# Mutating a minibinder against the nucleoside-triphosphatase ENM25_05670

The surface this binder covered was a patchwork of helix, strand and loop, with exposed hydrophobic side chains bordered by arginines. It belonged to the nucleoside-triphosphatase ENM25_05670 from a Nitrososphaeria archaeon.

Target sequence: MMNLHDRLLIGVTGPPGCGKTTLVEQVASILRRDGKVVAGIITREVREGGRRIGFNIIDIETLQAVPLARESGETGPRIGRYRVYVENLDGYASDVIDRALGRGGIVIVDEVGPMELMSQRFRSVLERVLRNAREAILTLHYRSRDPLLLEAHSIVTRLIVLRRGEAGALAREVAKLFMERG

Starting 69-residue minibinder: RRERYLRILERLFKRGSERRRLYIPVMMKRIKRFSEEDLDRAFDEEMEFLEVIEEDEEEEEEEEEDEER

Computed backbone of the complex, before any changes:
């Protein structure tokens, strides 16, 4: 049976725009140069002319991207001004995370938030990560009241509260935690 | 020491805002899981999170007021 000393599950949380994805990307870069298998998804905003028009889900290994959300008048699932492409969470995102979990490396899930939790398959895959991953980095939406997000908070072995401007310095510290495990 | 940390969280729960009350049971569950070796670090992480929650709630109230209102 796996115990807390056998797992490193890092939860990164903080206010919107504080740099959570930047931190995760920098940590992943350091760990890959160290020879670690790092796999999963990140979320990047999409901009036109300086204005944010949505978000993409990106496989951190292949850099292939699909839409997570777009500013649109289109009918469908929405949060605020964004149409949420739940089908890409059900399919692409969940497939990438599930494969990452099967490989036994460091699993990246950026972000666990209201958009992602609209997908039942994403919820199921996240539950498997929380139950089974030996090493993971999860970014946790700061304001959501969703019971599964609260459960994720309770399960992570380290909780990092990220403030604006701290991503660069923290990235090396976080990567070190994984590298010291051997 | 674990009992002391849990007692502190219980007091904060009774006096807390809605969001603080939402998270404190989660924090207590987390504190109960840790070995004594990790307990001080885990508690410090939760206290830092509570601080950020409080700062965020103050900002939300100012946004609803005007001038940020």
């Amino acid at each position: 049976m796996m115990n807390l000393h056998d797992r490193l599950l890092i939860g990164v949380t903080g206010p919107p725009g504080c740099g959570k994805t930047t931190l995760v990307e920098q940590v992943a870069s350091i760990l890959r140069r160290d020879g670690k298998v790092v796999a999963g998804i990140i979320t990047r905003e999409v901009r036109e002319g300086g204005r944010r028009i949505g978000f993409n889900i990106i496989d951190i290994e292949t850099l292939q991207a699909v839409p997570l959300a777009r500013e649109s008048g289109e009918t469908g699932p929405r949060i605020g001004r964004y149409r949420v492409y739940v089908e890409n969470l059900d399919g692409y995102a969940s497939d990438v995370i599930d494969r990452a979990l099967g490989r036994g490396g460091i699993v990246i899930v950026d972000e666990v938030g209201p958009m992602e939790l609209m997908s039942q398959r994403f919820r199921s895959v996240l539950e498997r990560v929380l139950r089974n991953a030996r090493e993971a980095i999860l970014t946790l939406h700061y304001r959501s009241r969703d019971p599964l997000l609260l459960e994720a908070h309770s399960i992570v072995t380290r909780l990092i509260v990220l403030r604006r401007g701290e991503a660069g310095a923290l990235a090396r510290e976080v990567a070190k935690l994984f590298m010291e495990r051997g | 020491r674990r009992e002391r940390y849990l007692r502190i969280l219980e007091r904060l729960f009774k006096r807390g805002s809605e969001r603080r009350r939402l998270y404190i049971p989660v924090m207590m569950k987390r504190i109960k899981r840790f070995s004594e070796e990790d307990l001080d670090r885990a508690f410090d992480e939760e206290m830092e999170f509570l601080e950020v929650i409080e700062e965020d709630e103050e900002e939300e109230e100012e946004e609803e007021e005007d001038e940020e209102r």

Every structure and effect on binding here was a computed prediction, not a measurement.

At the start, the binder's second helix laid Leu22, Tyr23 and Val26 against target Leu150. Its third helix set Phe49 among target Thr13, Tyr142, His153, Leu159 and Val161, and paired acidic side chains with target Arg143, Arg158 and Arg163. Each trial was built on and compared with the best design so far, called the parent. All mutations were in the binder.

## Trial 1: Arg19Met

Arg19Met was predicted to be very unfavorable for binding. In the parent, Arg19 on helix 2 sat near target Arg143, putting two positive charges together. Methionine should have relieved any repulsion, yet the mutant had no reliable placement on the target. That contact did not explain the loss, and arginine stayed.

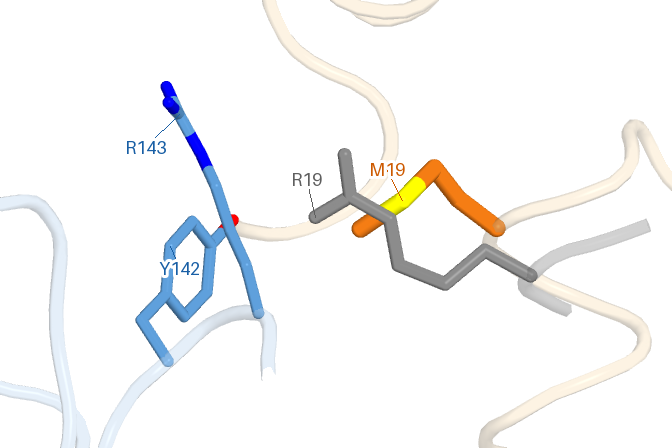
Arg19Met near target Tyr142 and Arg143, with the old side chain gray, the new one orange and target residues blue. These views use one predicted model apiece and draw its polar contacts as dashes; the text follows the consensus of the predictions, so the two can differ.

## Trial 2: Arg41Trp

The computed call for Arg41Trp was that binding went sharply down. Arg41 on helix 3 had rested against target Arg158 despite their matching charges. With tryptophan, the modelled complex became uncertain, so the mutation was dropped. A bulky, rigid ring may have fitted poorly where a flexible chain had lain.

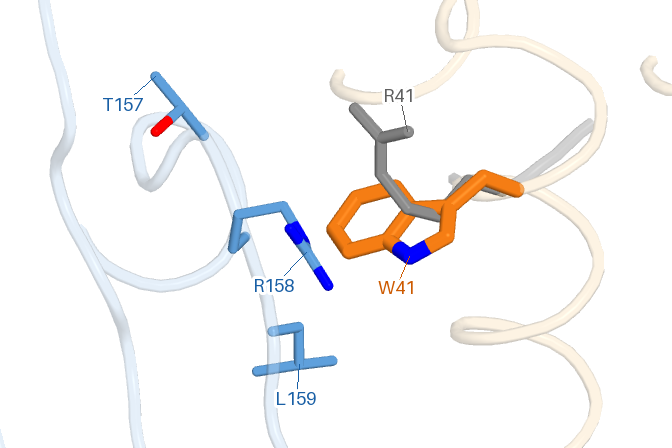
Arg41Trp beside target Thr157, Arg158 and Leu159.

## Trial 3: Tyr23Ala

Tyr23Ala on this target was a probable impairment, predicted to be large. Tyr23 on helix 2 had pressed against target Leu150 and His153 and hydrogen-bonded to the backbone of Ser144. Alanine offered neither a ring nor a hydroxyl, which plausibly explained why no convincing docking remained. The parent was kept.

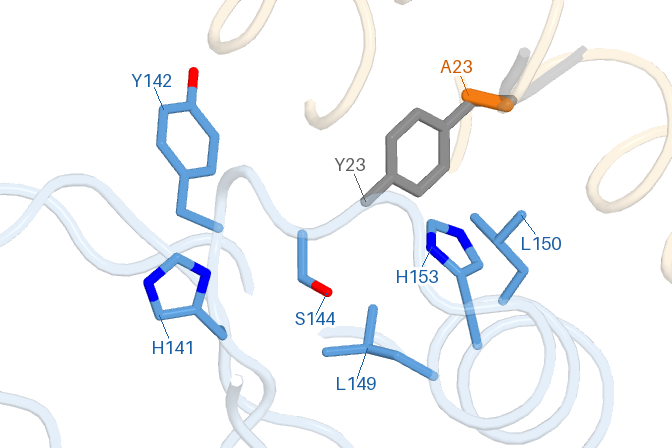
Tyr23Ala among target residues including Ser144, Leu150 and His153.

## Trial 4: Arg19Lys, Asp38Thr and Glu51Asp

Honestly, the mutant with Arg19Lys, Asp38Thr and Glu51Asp looked like a step backward in the prediction. Lys19 kept a positive charge near target Arg143. On helix 3, position 38 had no consistent partner before or after, and position 51 only grazed target Arg163 with either acid. Binder Tyr23 even gained contact with target Tyr142. These contacts left the decline unexplained, and none of the mutations was retained.

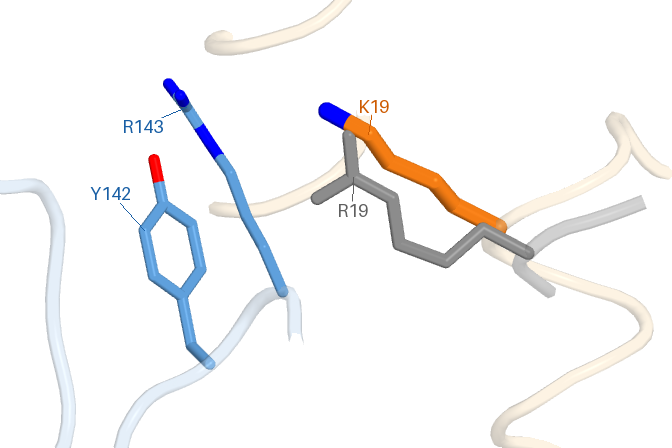
Arg19Lys next to target Tyr142 and Arg143.

## Trial 5: Tyr23Leu, Phe49Leu and Glu55His

Tyr23Leu, Phe49Leu and Glu55His together were estimated to diminish binding greatly. They removed the ring lying on target Leu150, the ring nestled between target Tyr142 and Leu159, and the helix 3 acid paired with target Arg163. The binder could no longer be placed with confidence, and the set was discarded. Poorer packing or the missing salt bridge could have been responsible, but the trial could not separate them.

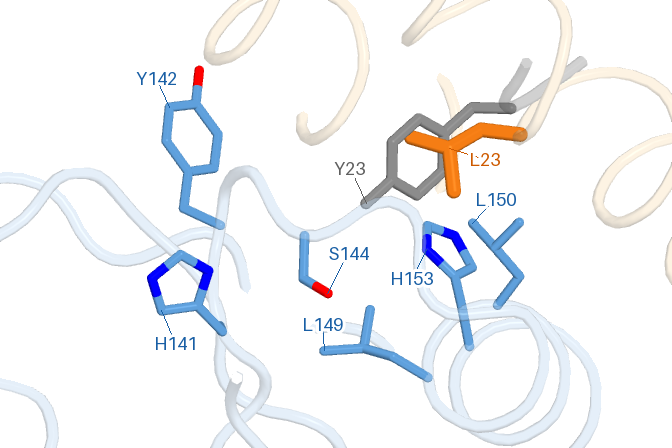
Tyr23Leu with target residues including Tyr142, Ser144, Leu150 and His153.

## Trial 6: Phe34Thr

Phe34Thr was strongly unfavorable for predicted binding. Phe34, in the loop between helices 2 and 3, had leaned on target Leu4 and Thr157. Threonine, being shorter and more polar, probably could not cover that patch or support the loop in the same way. No dependable complex emerged, so phenylalanine remained.

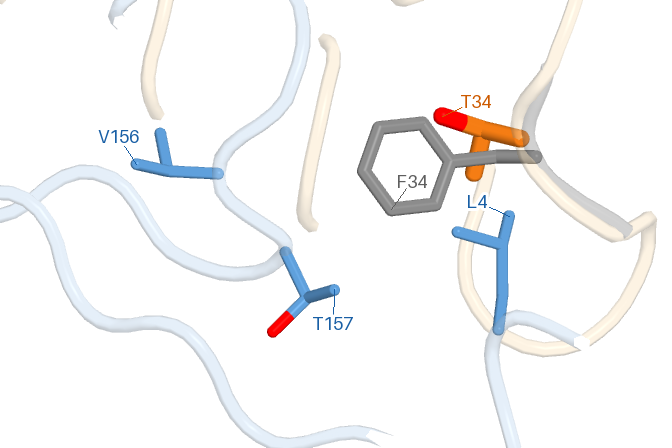
Phe34Thr beside target Leu4, Val156 and Thr157.

## Trial 7: Glu45Leu

For Glu45Leu, the call was that predicted binding fell steeply. Glu45 on helix 3 had lain along a target strand, forming a salt bridge with Arg158 and a hydrogen bond to the backbone of Leu159. A leucine side chain could make neither, and the binder's position became uncertain. The carboxylate likely helped align the helix with the strand, and it was kept.

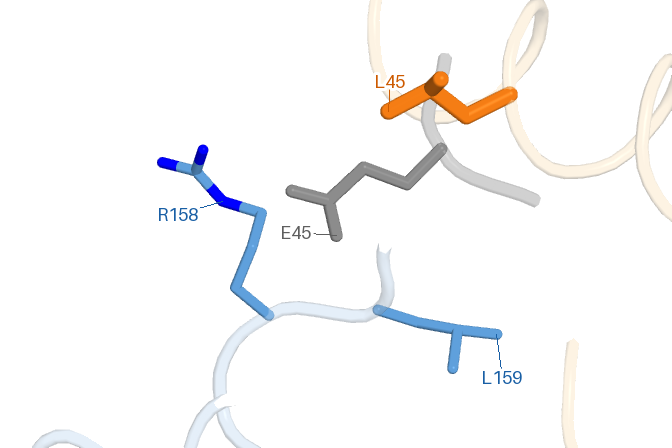
Glu45Leu alongside target Arg158 and Leu159.

## Trial 8: Glu57Asp

Glu57Asp came out as a probable improvement, with a large predicted gain. The mutation shortened a helix 3 side chain by one methylene while preserving its charge. Neither residue touched the target consistently in this comparison, so direct contacts did not account for the result. This variant became the parent, carrying Asp57 forward.

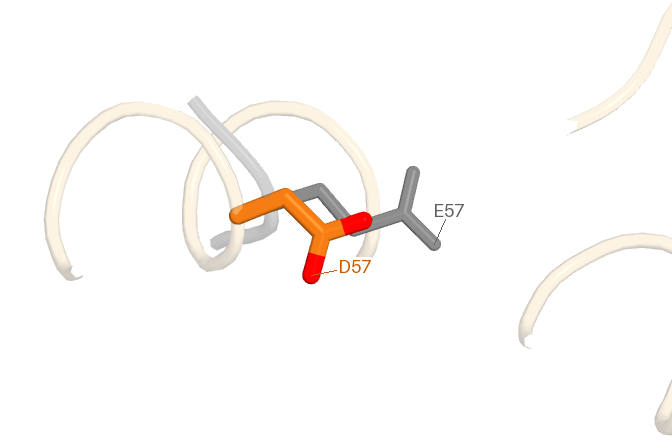
Glu57Asp, with no target residue near enough to draw.

## Trial 9: Leu22Arg, Arg41Lys and Glu68Asp

The mutant combining Leu22Arg, Arg41Lys and Glu68Asp frankly looked like a big step backward when modelled. In the parent, Leu22 on helix 2 touched target Arg145 and Leu150, Arg41 lay against target Arg158, and Glu68 in the tail formed a salt bridge with target Arg52. The mutant found no trustworthy placement and was set aside. A new positive charge beside target Arg145 was a reasonable suspect, although either of the shorter side chains could also have hurt.

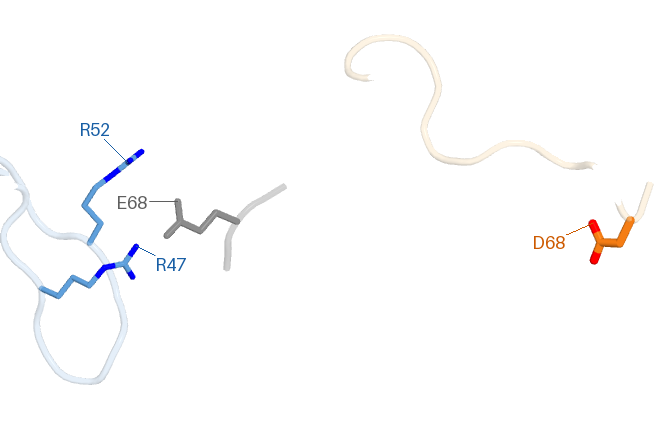
Glu68Asp near target Arg47 and Arg52.

## Trial 10: Leu22Ile

Leu22Ile was estimated to leave binding about unchanged. Isoleucine met target Arg145 and Leu150 as leucine had, suggesting that either hydrophobic shape could serve. Other contacts shifted: binder Tyr23 picked up target Leu149, for instance, while binder Arg19 lost a hydrogen bond to the backbone of target Tyr142. The parent kept its leucine.

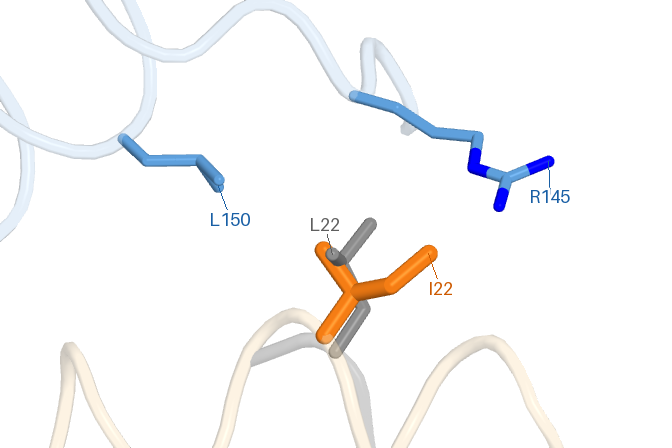
Leu22Ile with target Arg145 and Leu150.

## Trial 11: Arg19Met in the Asp57 background

Arg19Met, now alongside Asp57, was computed to be highly unfavorable for binding. In this parent, Arg19 rested on target Arg143 and hydrogen-bonded to the backbone of Tyr142. Methionine again left the docking unresolved and was rejected. Arginine's reach and polar tip may have outweighed the repulsion, which would also fit the earlier lysine result, though that variant carried other mutations.

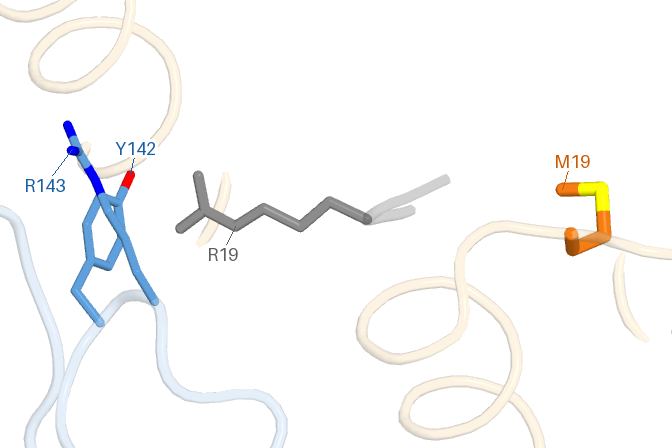
Arg19Met shown with target Tyr142 and Arg143.

## Trial 12: Tyr23Phe

The call on Tyr23Phe was that modelled binding went far down. Phenylalanine preserved the ring that had contacted target Leu150 and His153, lacking only the hydroxyl, yet no well-defined complex was predicted. This pointed to the hydrogen bond with the target Ser144 backbone, which alanine and leucine side chains could not supply either. Tyrosine stayed.

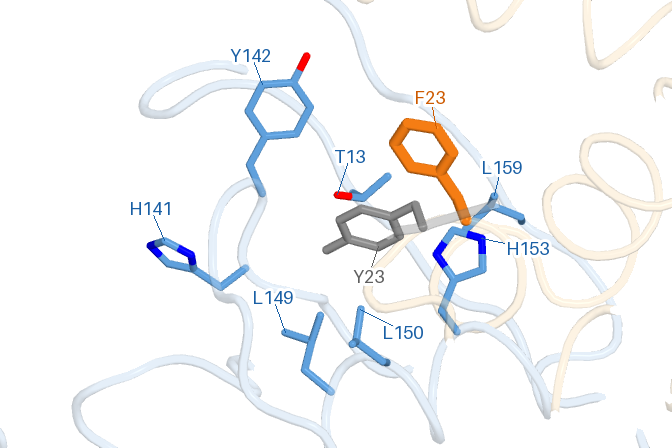
Tyr23Phe among target residues including Tyr142, Leu149, Leu150 and His153.

## Trial 13: Arg4Glu, Ile53Leu and Asp56Ser

Arg4Glu, Ile53Leu and Asp56Ser together were a probable improvement in predicted binding. Position 4 on helix 1 had no lasting target contact either way. On helix 3, Ile53 had made a backbone hydrogen bond to target Tyr142, whereas Leu53 lay against target Arg143. Ser56 kept the aspartate's contact with Tyr142 but exchanged its salt bridge with Arg143 for side-chain and backbone hydrogen bonds.

Binder Arg19 also moved its hydrogen bond from the backbone of target Tyr142 to that of Arg143. Binder Tyr23 gained contact with Arg143 while leaving target His153, and binder Phe49 left target Val161. A closer fit around Arg143 may have driven the gain, but no single mutation could be credited. All three entered the new parent.

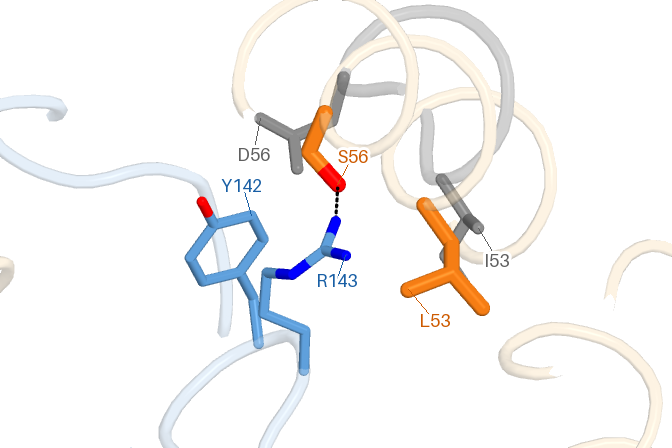
Asp56Ser and Ile53Leu beside target Tyr142 and Arg143.

## Trial 14: Lys14Pro

Honestly, the Lys14Pro mutant looked like a major setback in the prediction. Neither residue at this helix 1 position engaged the target consistently. Even so, binder Tyr23 lost its packing with target Arg143 and Leu149, and binder Glu51 lost a salt bridge with target Arg163. Proline lacks the backbone NH that helices rely on, so it may have distorted the scaffold behind the interface. Lysine was retained.

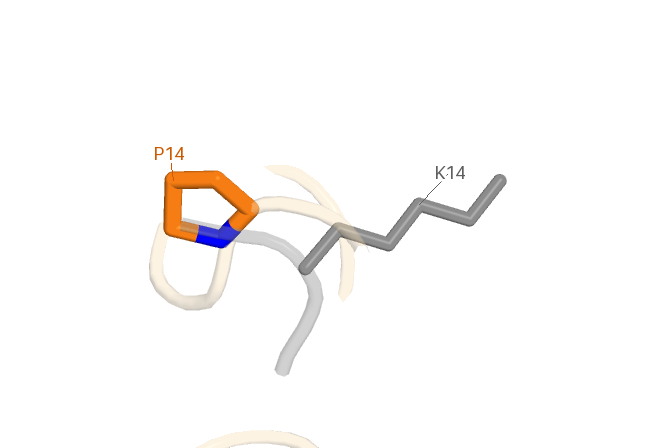
Lys14Pro, with no target residue within drawing distance.

## Trial 15: Glu68Trp

By the computed estimate, Glu68Trp did not appreciably change binding. In this parent, the tail's Glu68 only brushed target His141, whereas tryptophan settled against target Ile79, Tyr82, Pro114 and Met115. Perhaps the cost of ordering a flexible tail offset the added hydrophobic contact. The mutation was not carried forward.

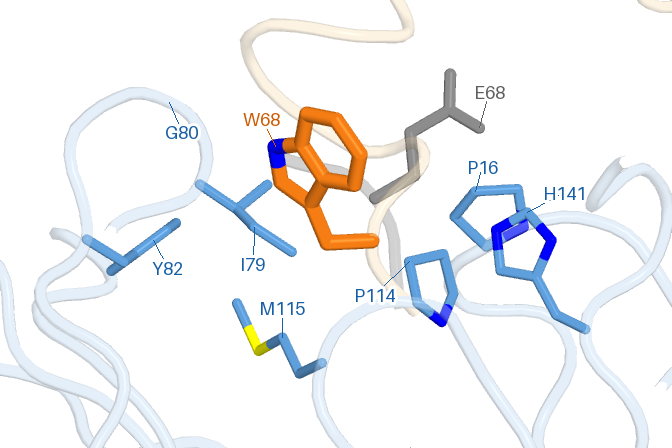
Glu68Trp with target residues including Ile79, Tyr82, Pro114, Met115 and His141.

## Trial 16: Glu48Ala, Phe49Leu and Glu68Trp

The combination of Glu48Ala, Phe49Leu and Glu68Trp was predicted to be very unfavorable for binding. On helix 3, Ala48 still touched target Val161, but Leu49 kept only target Leu159, giving up Thr13, Tyr142 and His153. Trp68 reached target Ile79 and Pro114. Since Glu68Trp alone had been neutral, suspicion fell on the helix mutations, especially the loss of the phenylalanine ring, although that was never tested alone. The parent stood.

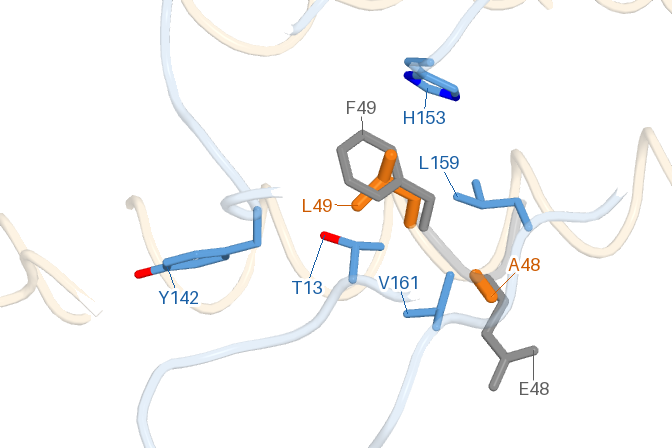
Phe49Leu and Glu48Ala near target Thr13, Tyr142, His153, Leu159 and Val161.

## The design with Arg4Glu, Ile53Leu, Asp56Ser and Glu57Asp

The best design overall came from trial 13: RREEYLRILERLFKRGSERRRLYIPVMMKRIKRFSEEDLDRAFDEEMEFLEVLEESDEEEEEEEEDEER

It was predicted to bind far better than the start, with a confidently modelled interface. In this complex, binder Asp57 formed a salt bridge with target Arg143, a possible clue to its earlier benefit, and binder Arg69 paired with target Glu111 and Glu116.

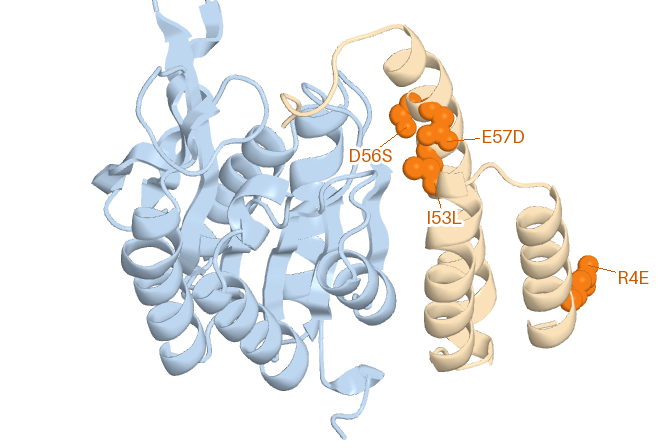
The whole complex, with the target pale blue, the binder pale orange and the Arg4Glu, Ile53Leu, Asp56Ser and Glu57Asp side chains as orange spheres.

## What this target wanted from a binder

The predictions favored hydrophobic packing combined with hydrogen bonds to the target's backbone. On binder helix 2, that meant arginine at 19 against target Arg143, leucine or isoleucine at 22 over target Leu150, and tyrosine at 23 with its hydroxyl available to target Ser144. In the following loop, phenylalanine was preferred to threonine at 34.

On helix 3, they favored arginine at 41 and glutamate at 45 beside target Arg158, and probably an aromatic ring at 49. Leu53, Ser56 and Asp57 surrounded target Arg143 with packing, hydrogen bonds and a negative charge, though only Asp57 was tested separately.

The predictions argued against stripping polar groups that reached the target backbone, shrinking the interface aromatics, or putting proline into helix 1. They also discouraged swapping an arginine for a hydrophobic residue merely because it faced another arginine, and they did not reward extra hydrophobic contact at the tail.